# Side-chain replacements in an antibody Fv against a phage gp6-like head-tail connector protein

The target is the phage gp6-like head-tail connector protein of Intestinibacter bartlettii CAG:1329, possibly a single domain of it: MITIEEVKVYLGIDYADEGIDKRLEHLIKVSSEYLKGSIGGDFDLSDYRAKELALIVISDLYDNHDLNAKVSGTVRMLVNDFSLQLRMEMRRKNGI

The starting binder is an antibody Fv with a heavy chain (HC) and a light chain (LC): VH: EVQLVESGGGLIQPGGSLRLSCVVSGFTINRYPQSWIRQAPGKGLEWVSVIPREVGILYADSVKGRFTISRDSSQNTLYLQMNSLRAEDTAVYYCARDKRGLSAWGQGTLVTVSS VL: DIQMTQSPSPLSASVGDRVTITCQASQDVSDYLNWYQQKPGKAPKLLIHDASSLHAGVPSRFSGSGSGTDFTFTISSLQPEDIATYYCQQTYSTPMTFGGGTKVEIK

Structure prediction before any mutation:
Amino acid sequence: MITIEEVKVYLGIDYADEGIDKRLEHLIKVSSEYLKGSIGGDFDLSDYRAKELALIVISDLYDNHDLNAKVSGTVRMLVNDFSLQLRMEMRRKNGI
Amino acid sequence: EVQLVESGGGLIQPGGSLRLSCVVSGFTINRYPQSWIRQAPGKGLEWVSVIPREVGILYADSVKGRFTISRDSSQNTLYLQMNSLRAEDTAVYYCARDKRGLSAWGQGTLVTVSS
Amino acid sequence: DIQMTQSPSPLSASVGDRVTITCQASQDVSDYLNWYQQKPGKAPKLLIHDASSLHAGVPSRFSGSGSGTDFTFTISSLQPEDIATYYCQQTYSTPMTFGGGTKVEIK
Repeated sequence: MITIEEVKVYLGIDYADEGIDKRLEHLIKVSSEYLKGSIGGDFDLSDYRAKELALIVISDLYDNHDLNAKVSGTVRMLVNDFSLQLRMEMRRKNGI
Repeated sequence: EVQLVESGGGLIQPGGSLRLSCVVSGFTINRYPQSWIRQAPGKGLEWVSVIPREVGILYADSVKGRFTISRDSSQNTLYLQMNSLRAEDTAVYYCARDKRGLSAWGQGTLVTVSS
Repeated sequence: DIQMTQSPSPLSASVGDRVTITCQASQDVSDYLNWYQQKPGKAPKLLIHDASSLHAGVPSRFSGSGSGTDFTFTISSLQPEDIATYYCQQTYSTPMTFGGGTKVEIK
């Protein structure tokens, strides 16, 4: 649920460009799928914490535009650790 | 030009507190994860903490509960609040930007914890 | 914690020599391994990220390879300015541990 406008602010892009906009739309989709896989499909991706992780993932992938869609080790590690915390939060809500 | 400049190091007694600052230029501090790395005199590198953006802050176990990483986006500055300092915290403290590795480092600030 | 073991340490070589440093992780870290150079009195400098990707501006005589637990860093022809300590770092899991370092000296 993060918007292209939010991503552009975060990346410091203050202009329209069809190629960049198309790429950012793709990265928003990729980051959303990455987070669903990491946290779980039931988590609300409009949640502020999910948006924070999405920005980190998008920024990392944006910087690596010539190589692969793989997140860096630090970003992967940060997402995995925080996703575990969010999964445990979801279990407590569902169990209580 | 990317620059990171640490300050706030000094001599402090065990149990004391210090706050380190890292002023960055050439990039917005919110754009990338930021880390503190330390190096005891004559020793290797040790990761201390990372702040990704607003959530997901991580600490080394040796500093957890005593150190707090934070930032002020309006000042483009990273902080490390160090409380309950111990002799083993004596080190040069570097701030570093994580952009596919620790791609930019400051020159470090020395913290000496001694009676 | 993932322990990173570097060898040799120290290392002496002549200008023009091929220098090889190894880094062994105590568990599989995939290709999430970086290499840094640190000259005396200076901050570390990133050379290689993700096992084999050369950081921008780094001379091509530096290279890295490996995955899993065994990694190699190579200087194809040692130059006088390459006198430094070299560190590997895994970024697979917290804490993001560094190797103990390999000091490279000229004979």

The site is mostly helical. It includes Y10 and L11, an acid-rich stretch from E52 to D63, loop residues N64 and K70 to S72, and a stretch from G73 to F82 that presents the hydrophobic M77 and L78. Binder residues are marked HC or LC, and unmarked residues are the target's. Numbering is sequential along each chain and follows no antibody scheme.

All structures and binding outcomes here come from computation, and none has been measured. Each mutant is built from and compared with the best design so far, called the incumbent.

## CDR-H2 around E52, L78 and F82

The first mutant changes V to G at position 55 of the HC, where valine lies against Y48, R49, E52 and F82. Predicted binding is about the same, and the starting design remains the incumbent. Glycine only grazes F82, but HC V50 now meets L78, HC L58 meets M77, and HC R100 gains a hydrogen bond to the D60 backbone. These gains may offset the loss.

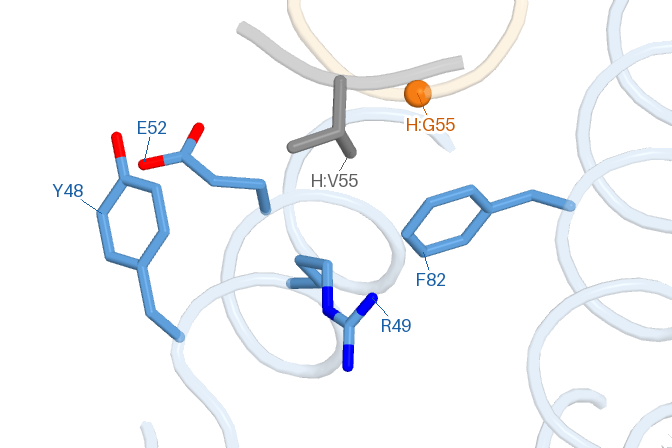
V to G at HC position 55 beside Y48, R49, E52 and F82, with the old side chain in gray, the new one in orange and target residues in blue. Dashes in these pictures mark polar contacts in a single prediction; the text follows the consensus of the predictions, so the two can differ.

The next replacement is L to A at position 58 of the HC, a leucine that rests on L78 and D81. Predicted binding is weaker, and the leucine is retained. Alanine makes no lasting contact, while LC Y32 loses K70 and LC T91 loses G73. A methyl group is probably too short to cover this partly hydrophobic surface.

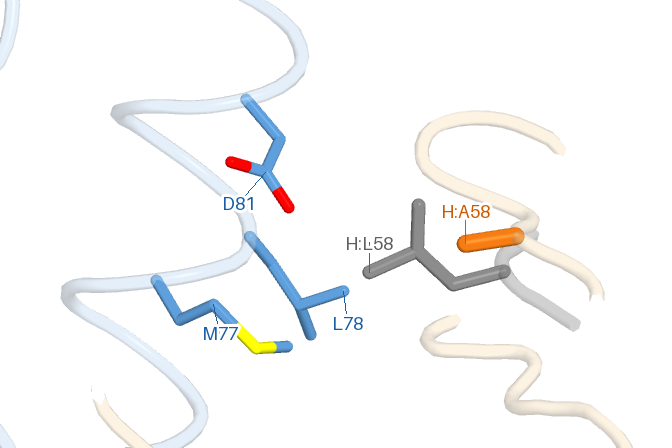
L to A at HC position 58, with M77, L78 and D81.

## CDR-L3 along the helix from G73 to L78

LC Y92 lies against R76 and hydrogen-bonds to it through its own backbone. Changing Y to W at position 92 leaves predicted binding essentially level, so tyrosine stays. Tryptophan keeps both interactions, and LC Y32 adds a hydrogen bond to the V71 backbone. Either aromatic ring seems an adequate surface for the arginine.

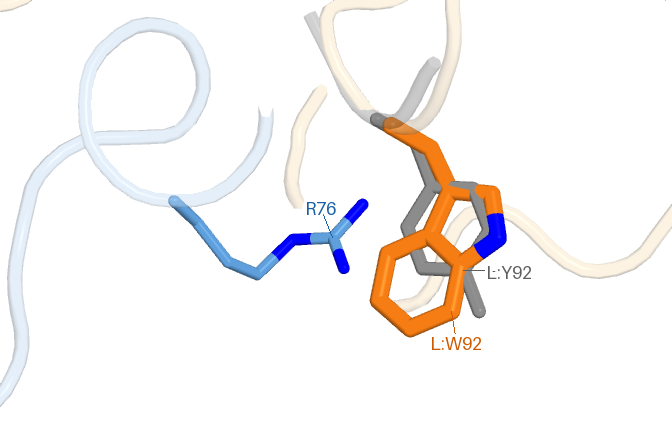
Y to W at LC position 92, with R76.

The neighboring replacement, T to Y at position 91 of the LC, alters a residue that sits against G73. Predicted binding is far weaker, and the mutant is dropped. Tyrosine touches G73 and T74, and LC T94 gains a hydrogen bond to D81, but HC K99 loses D63 and LC Y32 loses K70. Because glycine lets a partner approach the helix closely, a bulky ring here may push nearby loops out of place.

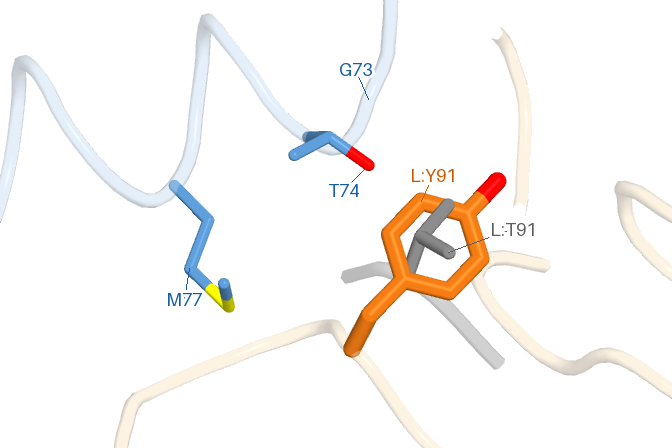
T to Y at LC position 91, with G73, T74 and M77.

LC S93 only brushes R76 and M77. With S to G at position 93, predicted binding hardly moves, and the incumbent stands. Glycine keeps a faint contact with M77, which suggests that the serine side chain contributes little.

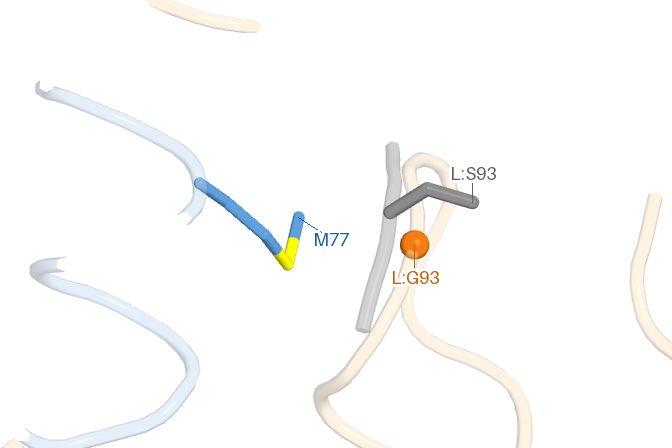
S to G at LC position 93, with M77.

Another mutant replaces the same lightly engaged serine, this time S to N at position 93 of the LC. Again there is no clear change in predicted binding, and serine stays. Asparagine skims the same target residues, and HC L58 picks up M77. The position appears tolerant because it is peripheral.

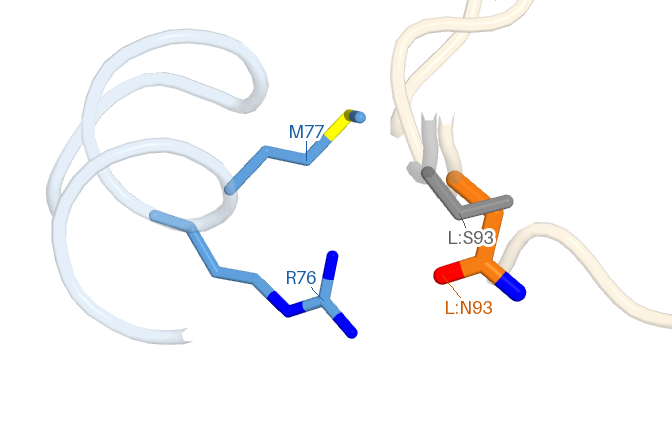
S to N at LC position 93, with R76 and M77.

The threonine against G73 is next changed from T to Q at position 91 of the LC. The result is weaker predicted binding, and the replacement is not kept. Glutamine still touches G73 and adds a hydrogen bond to T74, which HC P33 now contacts too. These gains do not explain the decline, though the longer side chain may fit poorly so near the helix.

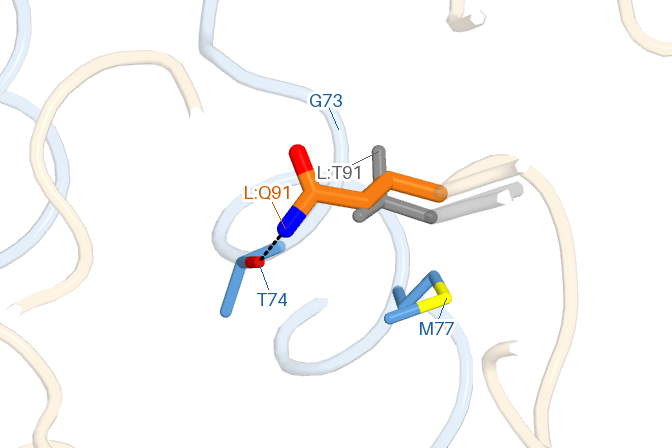
T to Q at LC position 91, with G73, T74 and M77.

The following mutant carries T to F at position 94 of the LC, where threonine makes only marginal contact with M77. Predicted binding is stronger, and this design becomes the incumbent. The ring settles against M77 and L78, and LC T91 also reaches M77, while HC L58 gives up L78. Covering exposed methionine and leucine with a nonpolar ring is a plausible source of the gain.

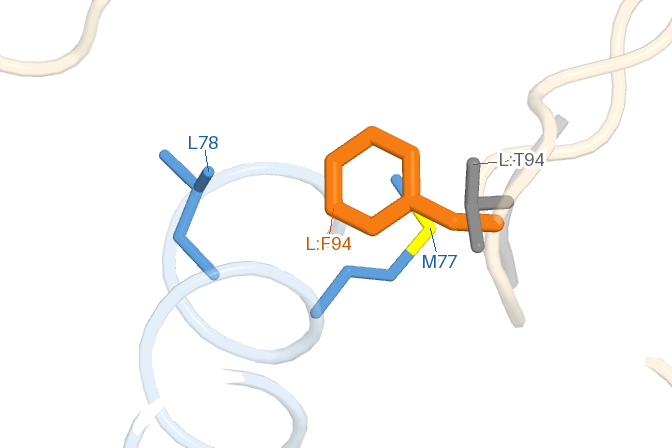
T to F at LC position 94, with M77 and L78.

## CDR-H2, CDR-H3 and CDR-L3 across the site

A double mutant combines G to K at position 56 and R to N at position 100, both in the HC. The glycine only grazes L78 and F82. The arginine forms a salt bridge with D60, lies along N64 and S72, and hydrogen-bonds to the K70 backbone. Predicted binding is much weaker, and neither replacement is kept. Lysine merely skims D81, F82 and Q85, and asparagine holds only a hydrogen bond to N64, although HC P33 gains T74. Losing the arginine's reach and charge is the likely cost, but the replacements are not tested separately.

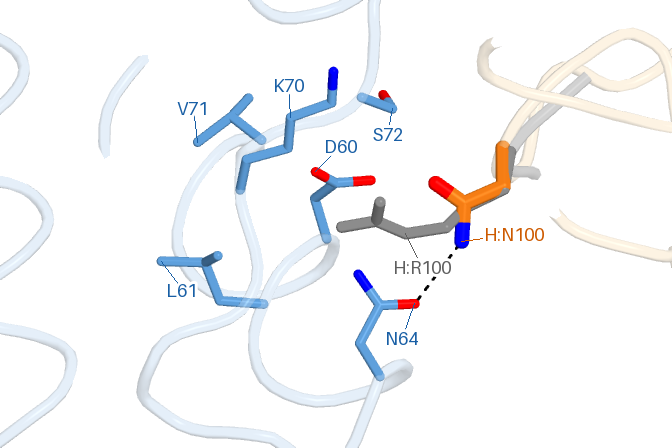
R to N at HC position 100, with D60, L61, N64, K70, V71 and S72.

Y to W at position 92 of the LC now recurs alongside LC F94, again replacing the tyrosine that contacts R76. Predicted binding is comparable to the incumbent's, and tyrosine remains. Tryptophan preserves the packing and the backbone hydrogen bond, so its extra area seems to add nothing useful.

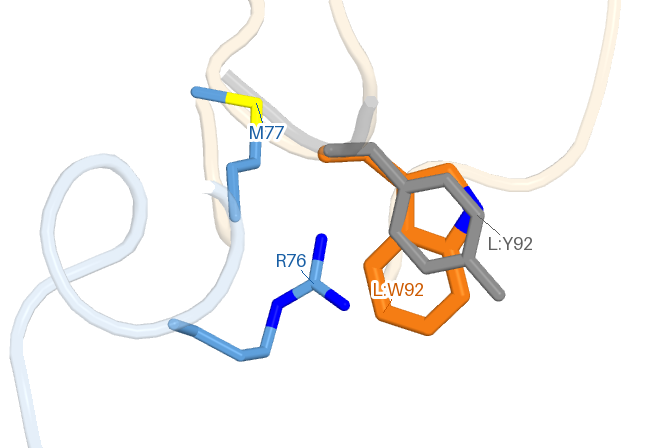
Y to W at LC position 92, with R76 and M77.

Another HC mutant pairs G to R at position 56, beside L78 and F82, with R to N at position 100, whose arginine spans D60, N64, K70 and S72. It is set aside, as its predicted binding is weaker. HC R56 forms a salt bridge with D81 and leans on F82, whereas HC N100 scarcely reaches S72. The decline is smaller than with lysine at HC position 56, so the new salt bridge may partly compensate for the lost one.

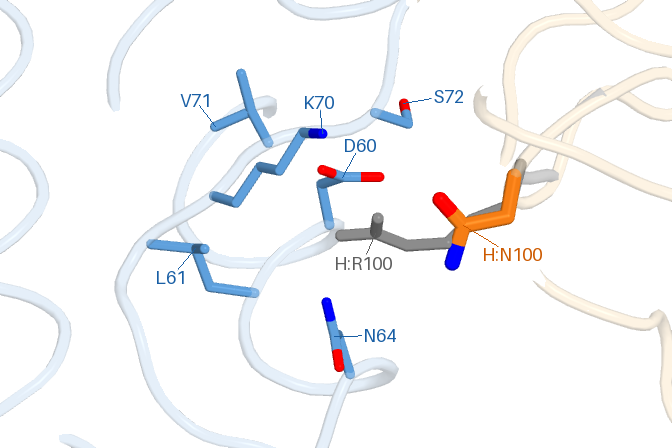
R to N at HC position 100, shown with D60, L61, N64, K70, V71 and S72.

The ring covering M77 and L78 is then exchanged, F to S at position 94 of the LC. Predicted binding stays about level, and the incumbent keeps phenylalanine. Serine makes only slight contact with M77, and LC T91 loses that residue, while HC L58 regains L78 and releases D81. The leucine may substitute for the ring, but the result casts doubt on how much of the earlier gain comes from aromatic packing.

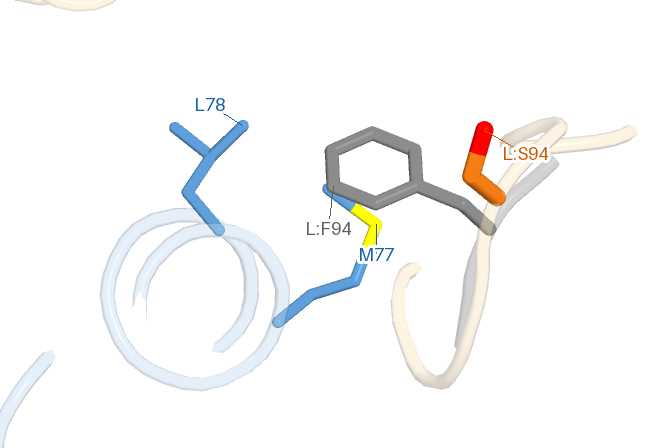
F to S at LC position 94, with M77 and L78.

HC E54 rests against another acid, the target's E52. Replacing it, E to S at position 54, makes no appreciable difference to predicted binding, and glutamate stays. Serine hydrogen-bonds to E52 through both backbone and side chain. Removing a like charge might be expected to help, and the contacts do not show why it has so little effect.

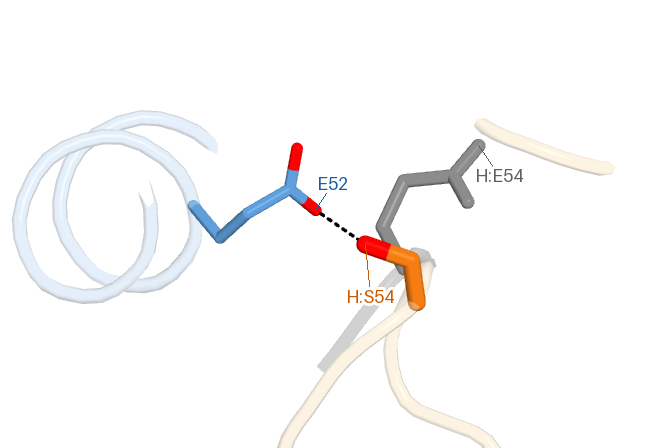
E to S at HC position 54, with E52.

The next mutant has R to L at position 53 of the HC and Y to I at position 92 of the LC. In the incumbent, the arginine contacts Y10, E52 and L55 and forms a salt bridge with E52, while the tyrosine lies against R76. Predicted binding weakens, and the incumbent is unchanged. Leucine touches Y10, E52 and I56 but cannot pair with the acid, and isoleucine keeps only the backbone hydrogen bond to R76. HC V55 gains a backbone hydrogen bond to E52. The lost salt bridge, the lost ring, or both could be responsible.

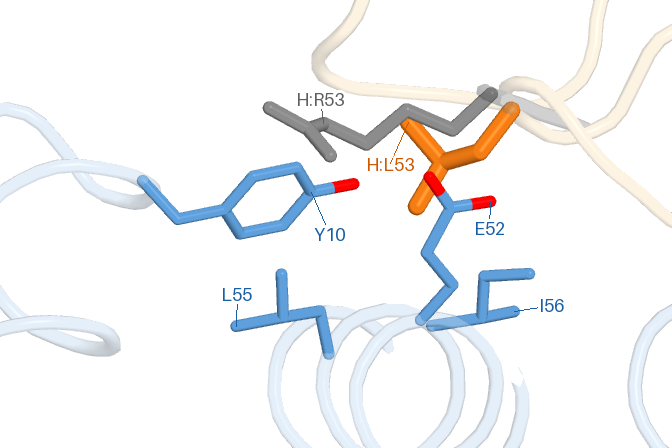
R to L at HC position 53, with Y10, E52, L55 and I56.

A further mutant joins P to H at position 52 of the HC with T to N at position 91 of the LC. The proline touches I56 and L78, and the threonine G73 and M77. Predicted binding is stronger, and both replacements enter the incumbent. Histidine keeps the proline's partners, while asparagine keeps G73, leaves M77 and hydrogen-bonds to T74. HC P33 gains T74, LC Y32 bonds to the V71 backbone, and HC E54 loses its packing against E52. Asparagine may fit where longer side chains crowd the helix. However, glutamine also bonded to T74 without benefit, and the histidine may account for the gain.

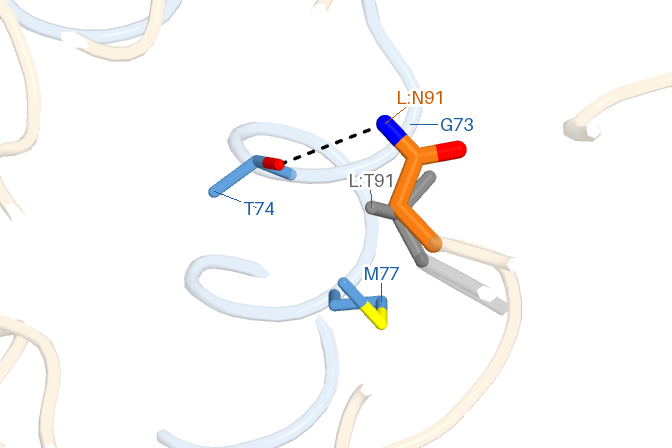
T to N at LC position 91, with G73, T74 and M77.

## The resulting interface

The best design overall carries HC H52, LC N91 and LC F94: VH: EVQLVESGGGLIQPGGSLRLSCVVSGFTINRYPQSWIRQAPGKGLEWVSVIHREVGILYADSVKGRFTISRDSSQNTLYLQMNSLRAEDTAVYYCARDKRGLSAWGQGTLVTVSS VL: DIQMTQSPSPLSASVGDRVTITCQASQDVSDYLNWYQQKPGKAPKLLIHDASSLHAGVPSRFSGSGSGTDFTFTISSLQPEDIATYYCQQNYSFPMTFGGGTKVEIK

Its predicted binding is stronger than that of the starting design, and its modelled interface is moderately confident.

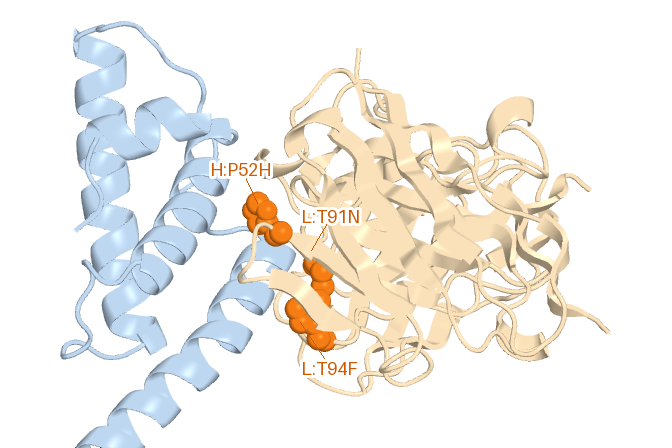
The whole final complex, with the target in pale blue, the binder in pale orange and side chains that differ from the start as orange spheres.

## What the target wants from a binder

The predictions favor long, positively charged side chains opposite the target's acids: HC R100 at D60 and HC R53 at E52, although each is replaced only in double mutants. Salt bridges from HC R31 to D63 and LC D31 to K70 are present in both the starting and final designs but are untested.

Around M77, L78 and D81, the models favor nonpolar cover, with a leucine-sized side chain at HC position 58 and, less certainly, phenylalanine at LC position 94. R76 accepts either tyrosine or tryptophan at LC position 92. Near G73 and T74, a compact polar residue is preferred at LC position 91, with the best result from asparagine together with HC H52 against I56 and L78. HC positions 54 and 55 and LC position 93 tolerate the replacements tried.

The predictions argue against long or bulky residues at LC position 91, truncating HC L58, and giving up the arginines that pair with D60 and E52.